The target was the glycine cleavage system H protein: MAEVAKDLLYTKDHEWIKVDGDVYEIGLADYAQDSLGDIVYVELPDVDDEIDAEDSVASVESVKAASEVYTPFACTIVEVNEELDDEPGNINKAPYESWIAKVKFEDFDESKLMNADEYEKFLGEL

The starting binder was this nanobody: EVQLLESGGGEVQPGGSLRLSCAASGFTFRRYMMHWYRQAPGKQREWVSTITAAGRTEYAESVKGRFTISRDNAKNTLYLQMSSLRAEDTAVYYCARFGPLSNYKDVWGQGTLVTVKP

Predicted starting complex, target first:
Amino acid sequence: MAEVAKDLLYTKDHEWIKVDGDVYEIGLADYAQDSLGDIVYVELPDVDDEIDAEDSVASVESVKAASEVYTPFACTIVEVNEELDDEPGNINKAPYESWIAKVKFEDFDESKLMNADEYEKFLGEL
Amino acid sequence: EVQLLESGGGEVQPGGSLRLSCAASGFTFRRYMMHWYRQAPGKQREWVSTITAAGRTEYAESVKGRFTISRDNAKNTLYLQMSSLRAEDTAVYYCARFGPLSNYKDVWGQGTLVTVKP
Repeated sequence: MAEVAKDLLYTKDHEWIKVDGDVYEIGLADYAQDSLGDIVYVELPDVDDEIDAEDSVASVESVKAASEVYTPFACTIVEVNEELDDEPGNINKAPYESWIAKVKFEDFDESKLMNADEYEKFLGEL
Repeated sequence: EVQLLESGGGEVQPGGSLRLSCAASGFTFRRYMMHWYRQAPGKQREWVSTITAAGRTEYAESVKGRFTISRDNAKNTLYLQMSSLRAEDTAVYYCARFGPLSNYKDVWGQGTLVTVKP
């Protein structure tokens, strides 16, 4: 059973979004890290990158798989978690503490994201 | 529906070059990392190369320095430029898009045959 953190928002591609003032954190949910297995590499964006809605902000590579990490809304990268360059496995150990990027969204629309309860229901339908 | 269609295979002499193409349709191509695999007669399918959405490339050791993966997001097309071809490169080459985490399924092309004549 995948863990679902409360007080976060989720995408259908298993990203979580945390609101922190006018800045948002993006990371991979527990379901994603469990599905990928041991993550050995994270391709981080550059600060000030401008990324269109639903495009990739990062990619992750495990010993057996690789996946893109998407943004739900157009955004500008304001910070990247450089600890993931040295310790990509933090995503496995603590997915909800291991933010990948902090962004400013152009047009944030909470109604297009799932809350924790909705995400749990979504996971049960997989 | 999601489809991948390889082309560009054929017969080539050792040391020759070929460019494979993979036309993608039915999904937003630029969002996905894309892969080339190959399968020689009597062998298991093996990974050849990967390109991420951001354009980062990776290669199997057996092809590094000889093959170049690229993509053209405006044309929804994945490429594999092969040079310095050897007999052991003879295989059916497949492009692939994997659906690792969501309700997407792995999609494979039909394959295109590359034969390096002795």

The site was rich in acidic side chains. The target's strands presented E43, E61 and E68 alongside Y41 and Y70, its loops added D13, E54 and D55, and its helical residues A32 and L36 offered a nonpolar surface. Residues are numbered sequentially along each chain, without an antibody numbering scheme. All structures and binding outcomes here were computed, and none was backed by experiment.

## Mutant 1: P100G

Following P100G in CDR3, predicted binding to the target was sharply reduced. The proline had only grazed target S35, A66 and S67, yet with glycine the binder could not be placed reliably. Such light contacts hardly explained the loss, though added loop flexibility may have contributed.

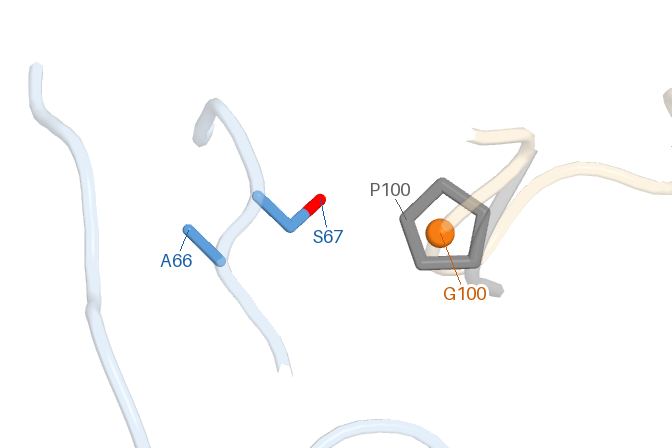
P100G is shown near target A66 and S67, with the old side chain gray, the new one orange and target residues blue. Only one of the repeated predictions is pictured each time, with dashes for its possible hydrogen bonds; only those that persist from model to model count as bonds in the text.

## Mutant 2: A53N

The predicted affinity of A53N, in CDR2, was severely compromised. The alanine had rested against target E68 and hydrogen-bonded to it through its backbone. The mutant gave no trustworthy complex, perhaps because that close approach left no room for asparagine.

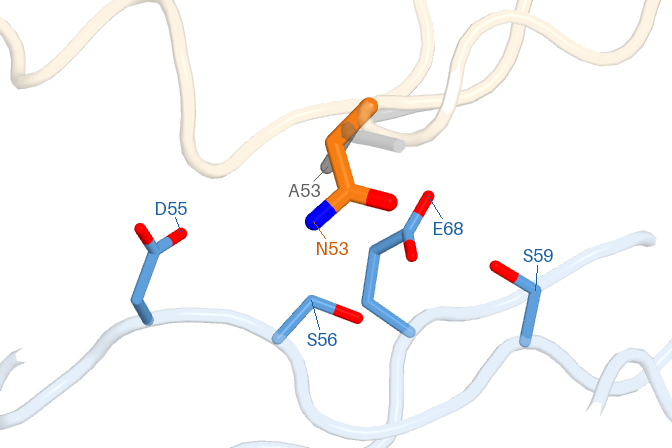
A53N is shown with target D55, S56, S59 and E68.

## Mutant 3: T52R

Modeled next was T52R in CDR2, and it appeared to impair binding greatly. The threonine had made a hydrogen bond to target E43. Arginine might seem a natural partner for glutamate, but no convincing binding arrangement emerged, suggesting that size mattered more than charge here.

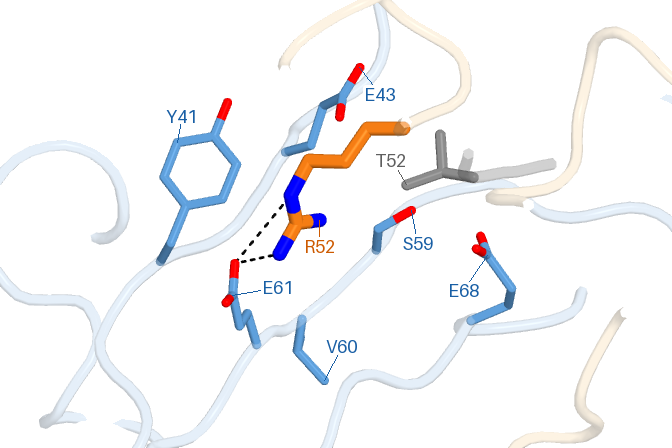
T52R is shown with target Y41, E43, S59, V60, E61 and E68.

## Mutant 4: E58R

With E58R in place in CDR2, the target was predicted to be engaged better than by the parent sequence, meaning the best design so far. The binder's glutamate had sat near target E61, putting two negative charges together. Arginine replaced that likely repulsion with a salt bridge and packed against E61, while binder N103 gained a hydrogen bond to target D13. This mutant became the parent sequence.

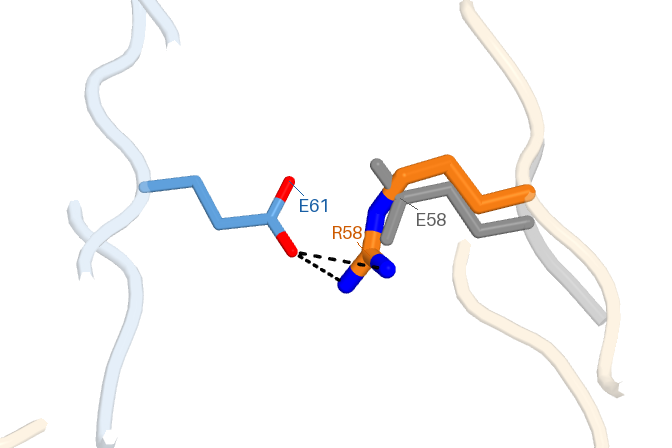
E58R is shown beside target E61.

## Mutant 5: K105R

Due to K105R in CDR3, the modeled interaction was undermined. Neither side chain kept a steady contact with the target, so the effect seemed indirect. Binder L101 gained packing on target L36 and S67, but binder P100 lost its contact with L36, and binder S102 and N103 lost hydrogen bonds to target Y31 and D13, respectively. The parent sequence was kept.

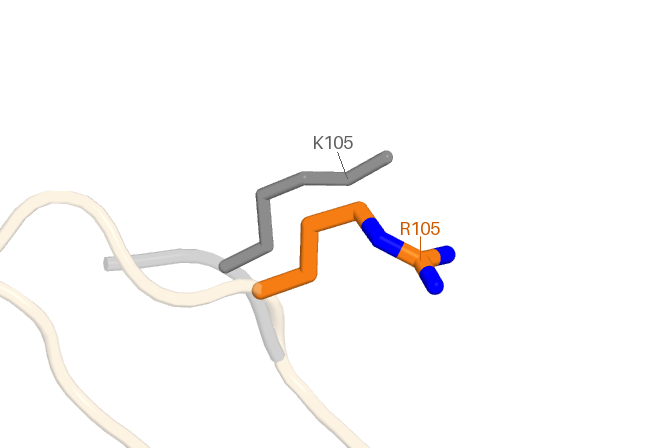
K105R is shown with no target residue close enough to draw.

## Mutant 6: R31L

Variant R31L, in CDR1, behaved as a badly compromised binder in the prediction. The arginine had formed a salt bridge with target D13, hydrogen-bonded to the backbone of target E54, and held target Y70 through packing and a backbone hydrogen bond. Leucine, lacking both the charge and the reach, merely brushed target I51, D55, S56, S59 and E68 from a different pose.

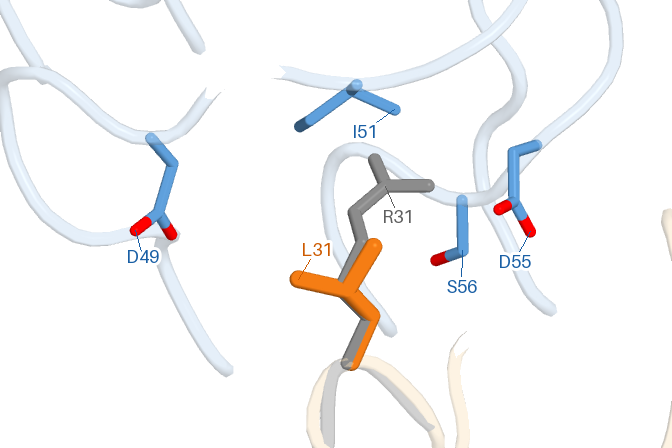
R31L is shown with target D49, I51, D55 and S56, with the old binder laid onto the new pose.

## Mutant 7: M33T

Following M33T in CDR1, computed binding was reduced. Methionine had lain across target A66, S67 and E68, with a backbone hydrogen bond to E68. Threonine still hydrogen-bonded to E68 but seemed too short to cover that stretch of strand. Binder P100 also lost its packing on target L36 and A65, and binder N103 its bond to target D13.

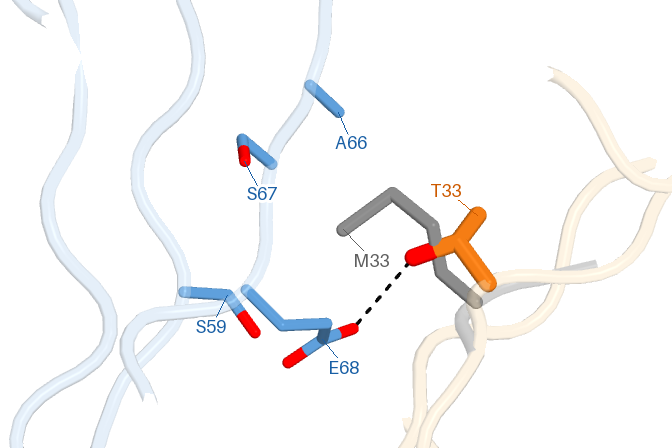
M33T is shown with target S59, A66, S67 and E68.

## Mutant 8: R56H

The predicted affinity of R56H, in CDR2, was essentially unaltered. Arginine had packed against target E43 and formed a salt bridge with it. Histidine kept the packing and offered a hydrogen bond, apparently an adequate exchange. The substitution was not carried forward.

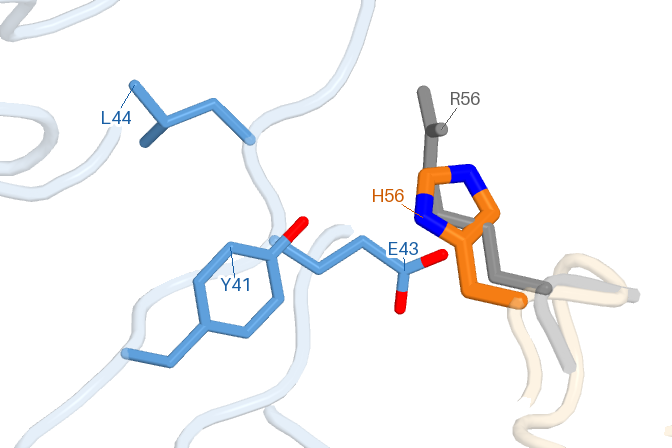
R56H is shown with target Y41, E43 and L44.

## Mutant 9: P100S

The model here carried P100S in CDR3, which appeared to leave binding about the same. Proline had packed against target L36 and A65 in this parent sequence, whereas serine only skimmed target D13. Binder S102 switched its hydrogen bond from target Y31 to D13, which binder N103 released. The proline ring thus seemed dispensable in this setting, although it was retained.

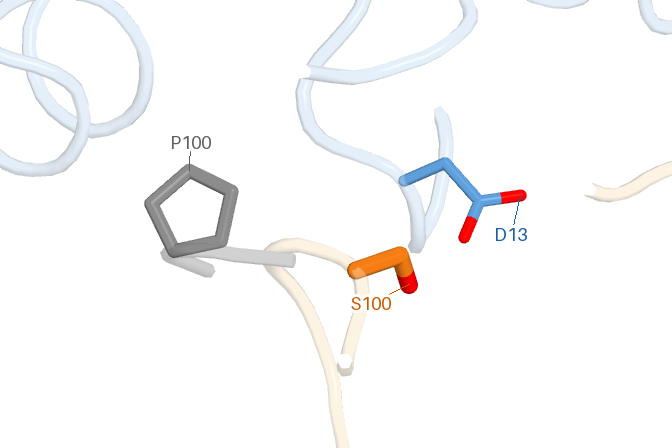
P100S is shown with target D13, with the old binder laid onto the new pose.

## Mutant 10: R56G

With R56G in place in CDR2, predicted engagement was far worse than for the parent sequence. Glycine removed the side chain that had packed and paired with target E43, and no dependable pose was found. Since histidine had been tolerated, lost packing or a looser backbone seemed a likelier cause than lost charge alone.

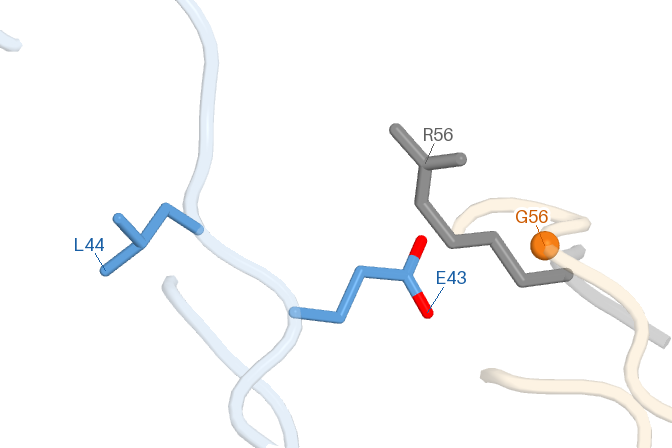
R56G is shown with target E43 and L44.

## Mutant 11: T52R

Due to T52R, this time on the parent sequence carrying R58, the predicted interaction was heavily undermined. In place of threonine's hydrogen bond to target E43, arginine made salt bridges with target E43 and E61, hydrogen-bonded to target S59, and packed against E43 and S59. These contacts looked attractive and did not explain the result, which nevertheless matched the earlier T52R mutant.

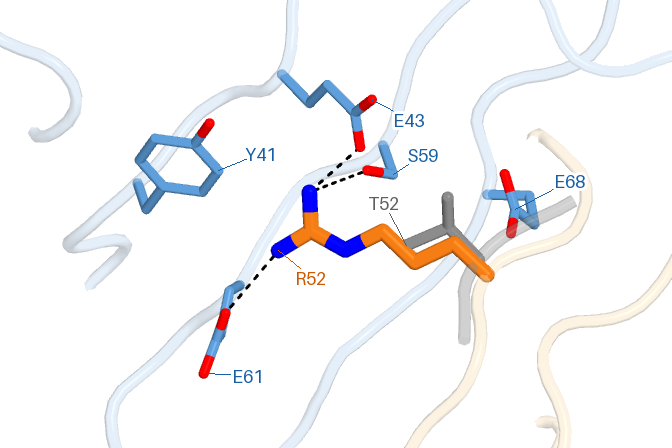
T52R is shown with target Y41, E43, S59, E61 and E68.

## Mutant 12: G99H

Variant G99H, in CDR3, behaved as an improved binder in the model. Glycine had scarcely reached target A66. Histidine hydrogen-bonded to target S67 and the backbone of target E68, and packed against E68 and Y70, so a compact polar ring seemed well suited to this strand.

The pose shifted as well. Binder R31 left target D13 and E54 for a salt bridge with target D49 and packing on I51. Target D55 lost its salt bridge with binder R30 but gained a hydrogen bond from binder T28. G99H joined E58R in the parent sequence.

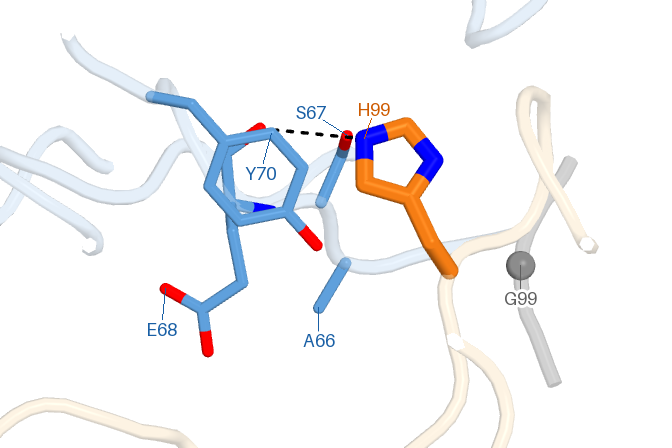
G99H is shown with target A66, S67, E68 and Y70.

## Mutant 13: H99W

Following H99W at the same CDR3 position, predicted binding fell steeply. Tryptophan still lay against target Y70 but lost the hydrogen bonds to target S67 and E68. The pose moved, costing binder T28 and R31 their contacts with target D55, D49 and I51, though CDR2 regained some contacts. The larger ring probably could not reproduce histidine's bonding geometry.

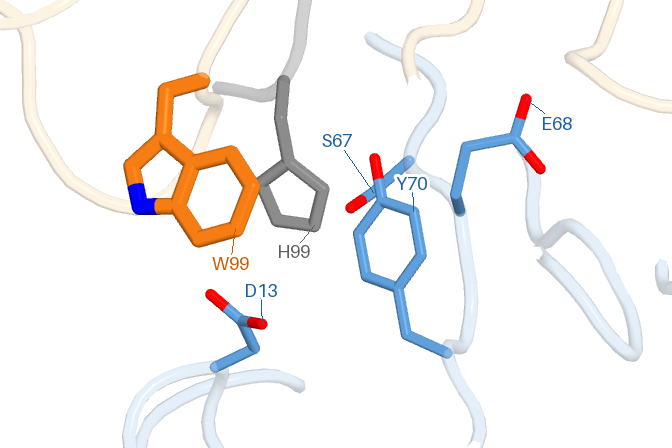
H99W is shown with target D13, S67, E68 and Y70.

## Mutant 14: T28D

The computed affinity of T28D, in CDR1, was compromised. Threonine had hydrogen-bonded to target D55, and aspartate put a negative charge beside that carboxylate instead. A new hydrogen bond from binder R58 to the backbone of target V63 apparently did not compensate.

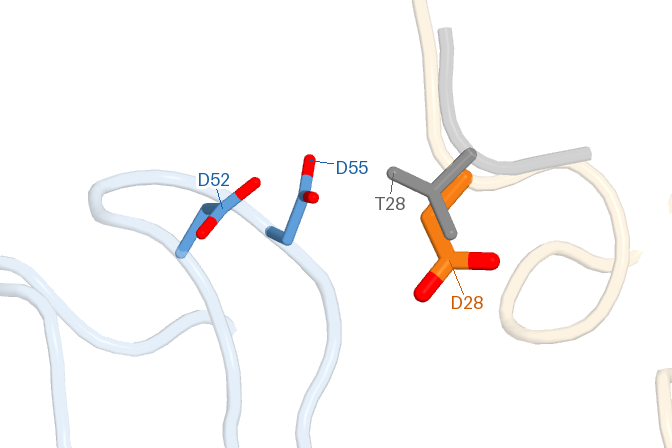
T28D is shown with target D52 and D55.

## Mutant 15: R58A

When R58A was modeled in CDR2, it appeared to impair binding severely. The salt bridge to target E61 disappeared, and alanine made no lasting contact. CDR1 also rearranged, gaining contacts with target S56 while losing packing on target I51, D55 and S67. This suggested that arginine had contributed more than simple relief from the original glutamate's repulsion.

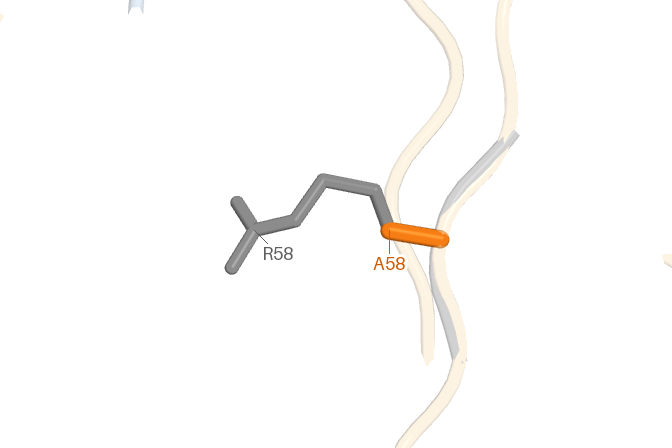
R58A is shown with the old binder laid onto the new pose and no target residue close enough to draw.

## Mutant 16: K105R

With K105R in place in CDR3, now alongside H99, the target was predicted to be engaged better than by the parent sequence. Lysine had by then been packing against target Y70 and hydrogen-bonding to the backbone of target E54. Arginine kept both contacts and added salt bridges to target D13 and E54, while binder Y32 gained a hydrogen bond to the backbone of target S56.

Why had the same substitution fared worse earlier? Presumably the shift that accompanied G99H had brought this position within reach of the acids, where arginine's broad charged group could span them. K105R was carried forward.

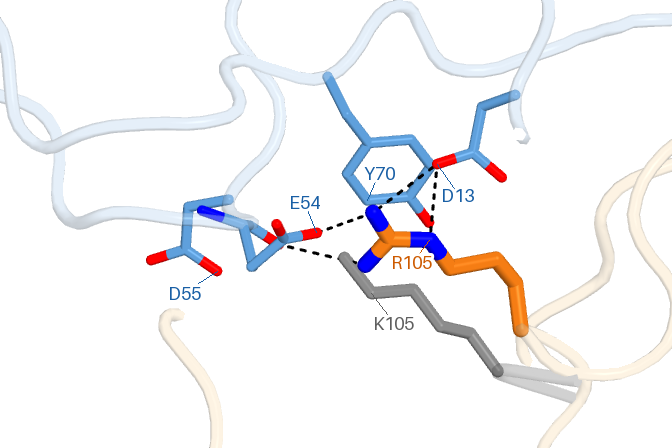
K105R is shown with target D13, E54, D55 and Y70.

## Mutant 17: R56N

Due to R56N in CDR2, the computed interaction was greatly weakened. In this pose, arginine had leaned on target Y41 and formed a salt bridge with target E61. The shorter, neutral asparagine made only glancing contact with E61. Binder T52 also lost its hydrogen bond to target E43, and binder M33 its packing on target E68. New packing by binder R31 and A54 evidently did not make up the difference.

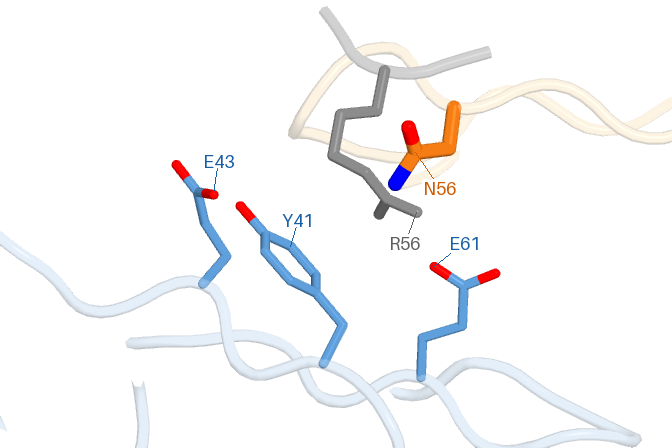
R56N is shown with target Y41, E43 and E61.

## The final design and the target's preferences

The best design combined E58R, G99H and K105R: EVQLLESGGGEVQPGGSLRLSCAASGFTFRRYMMHWYRQAPGKQREWVSTITAAGRTRYAESVKGRFTISRDNAKNTLYLQMSSLRAEDTAVYYCARFHPLSNYRDVWGQGTLVTVKP

It was predicted to bind far better than the starting nanobody, and its interface was modeled with confidence.

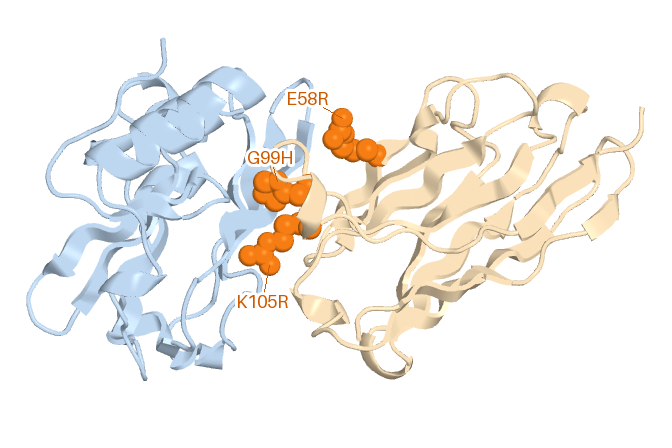
The whole final complex is shown with the target pale blue, the binder pale orange and the side chains that differ from the start as orange spheres.

So what did this target want? The predictions favored arginines that could reach its acids: binder R31 at target D49, binder R56 and R58 at target E61, and binder R105 at target D13 and E54. Along the target strand from A66 to Y70, they favored a long nonpolar methionine at binder position 33 and a hydrogen-bonding histidine at 99. Small side chains were preferred elsewhere, with binder T28 and T52 bonding to target D55 and E43, and alanine at binder position 53. Binder Y32, P100, L101 and Y104 added packing, though of these only P100 was varied.

The predictions disfavored acids at binder positions 28 and 58, leucine at 31, larger replacements for T52, A53 or H99, glycine at 56 or 100, and short side chains at 33, 56 or 58. Positive charge alone was not enough: arginine was disfavored at 52 in both settings, and favored at 105 only once the pose gave it acidic partners.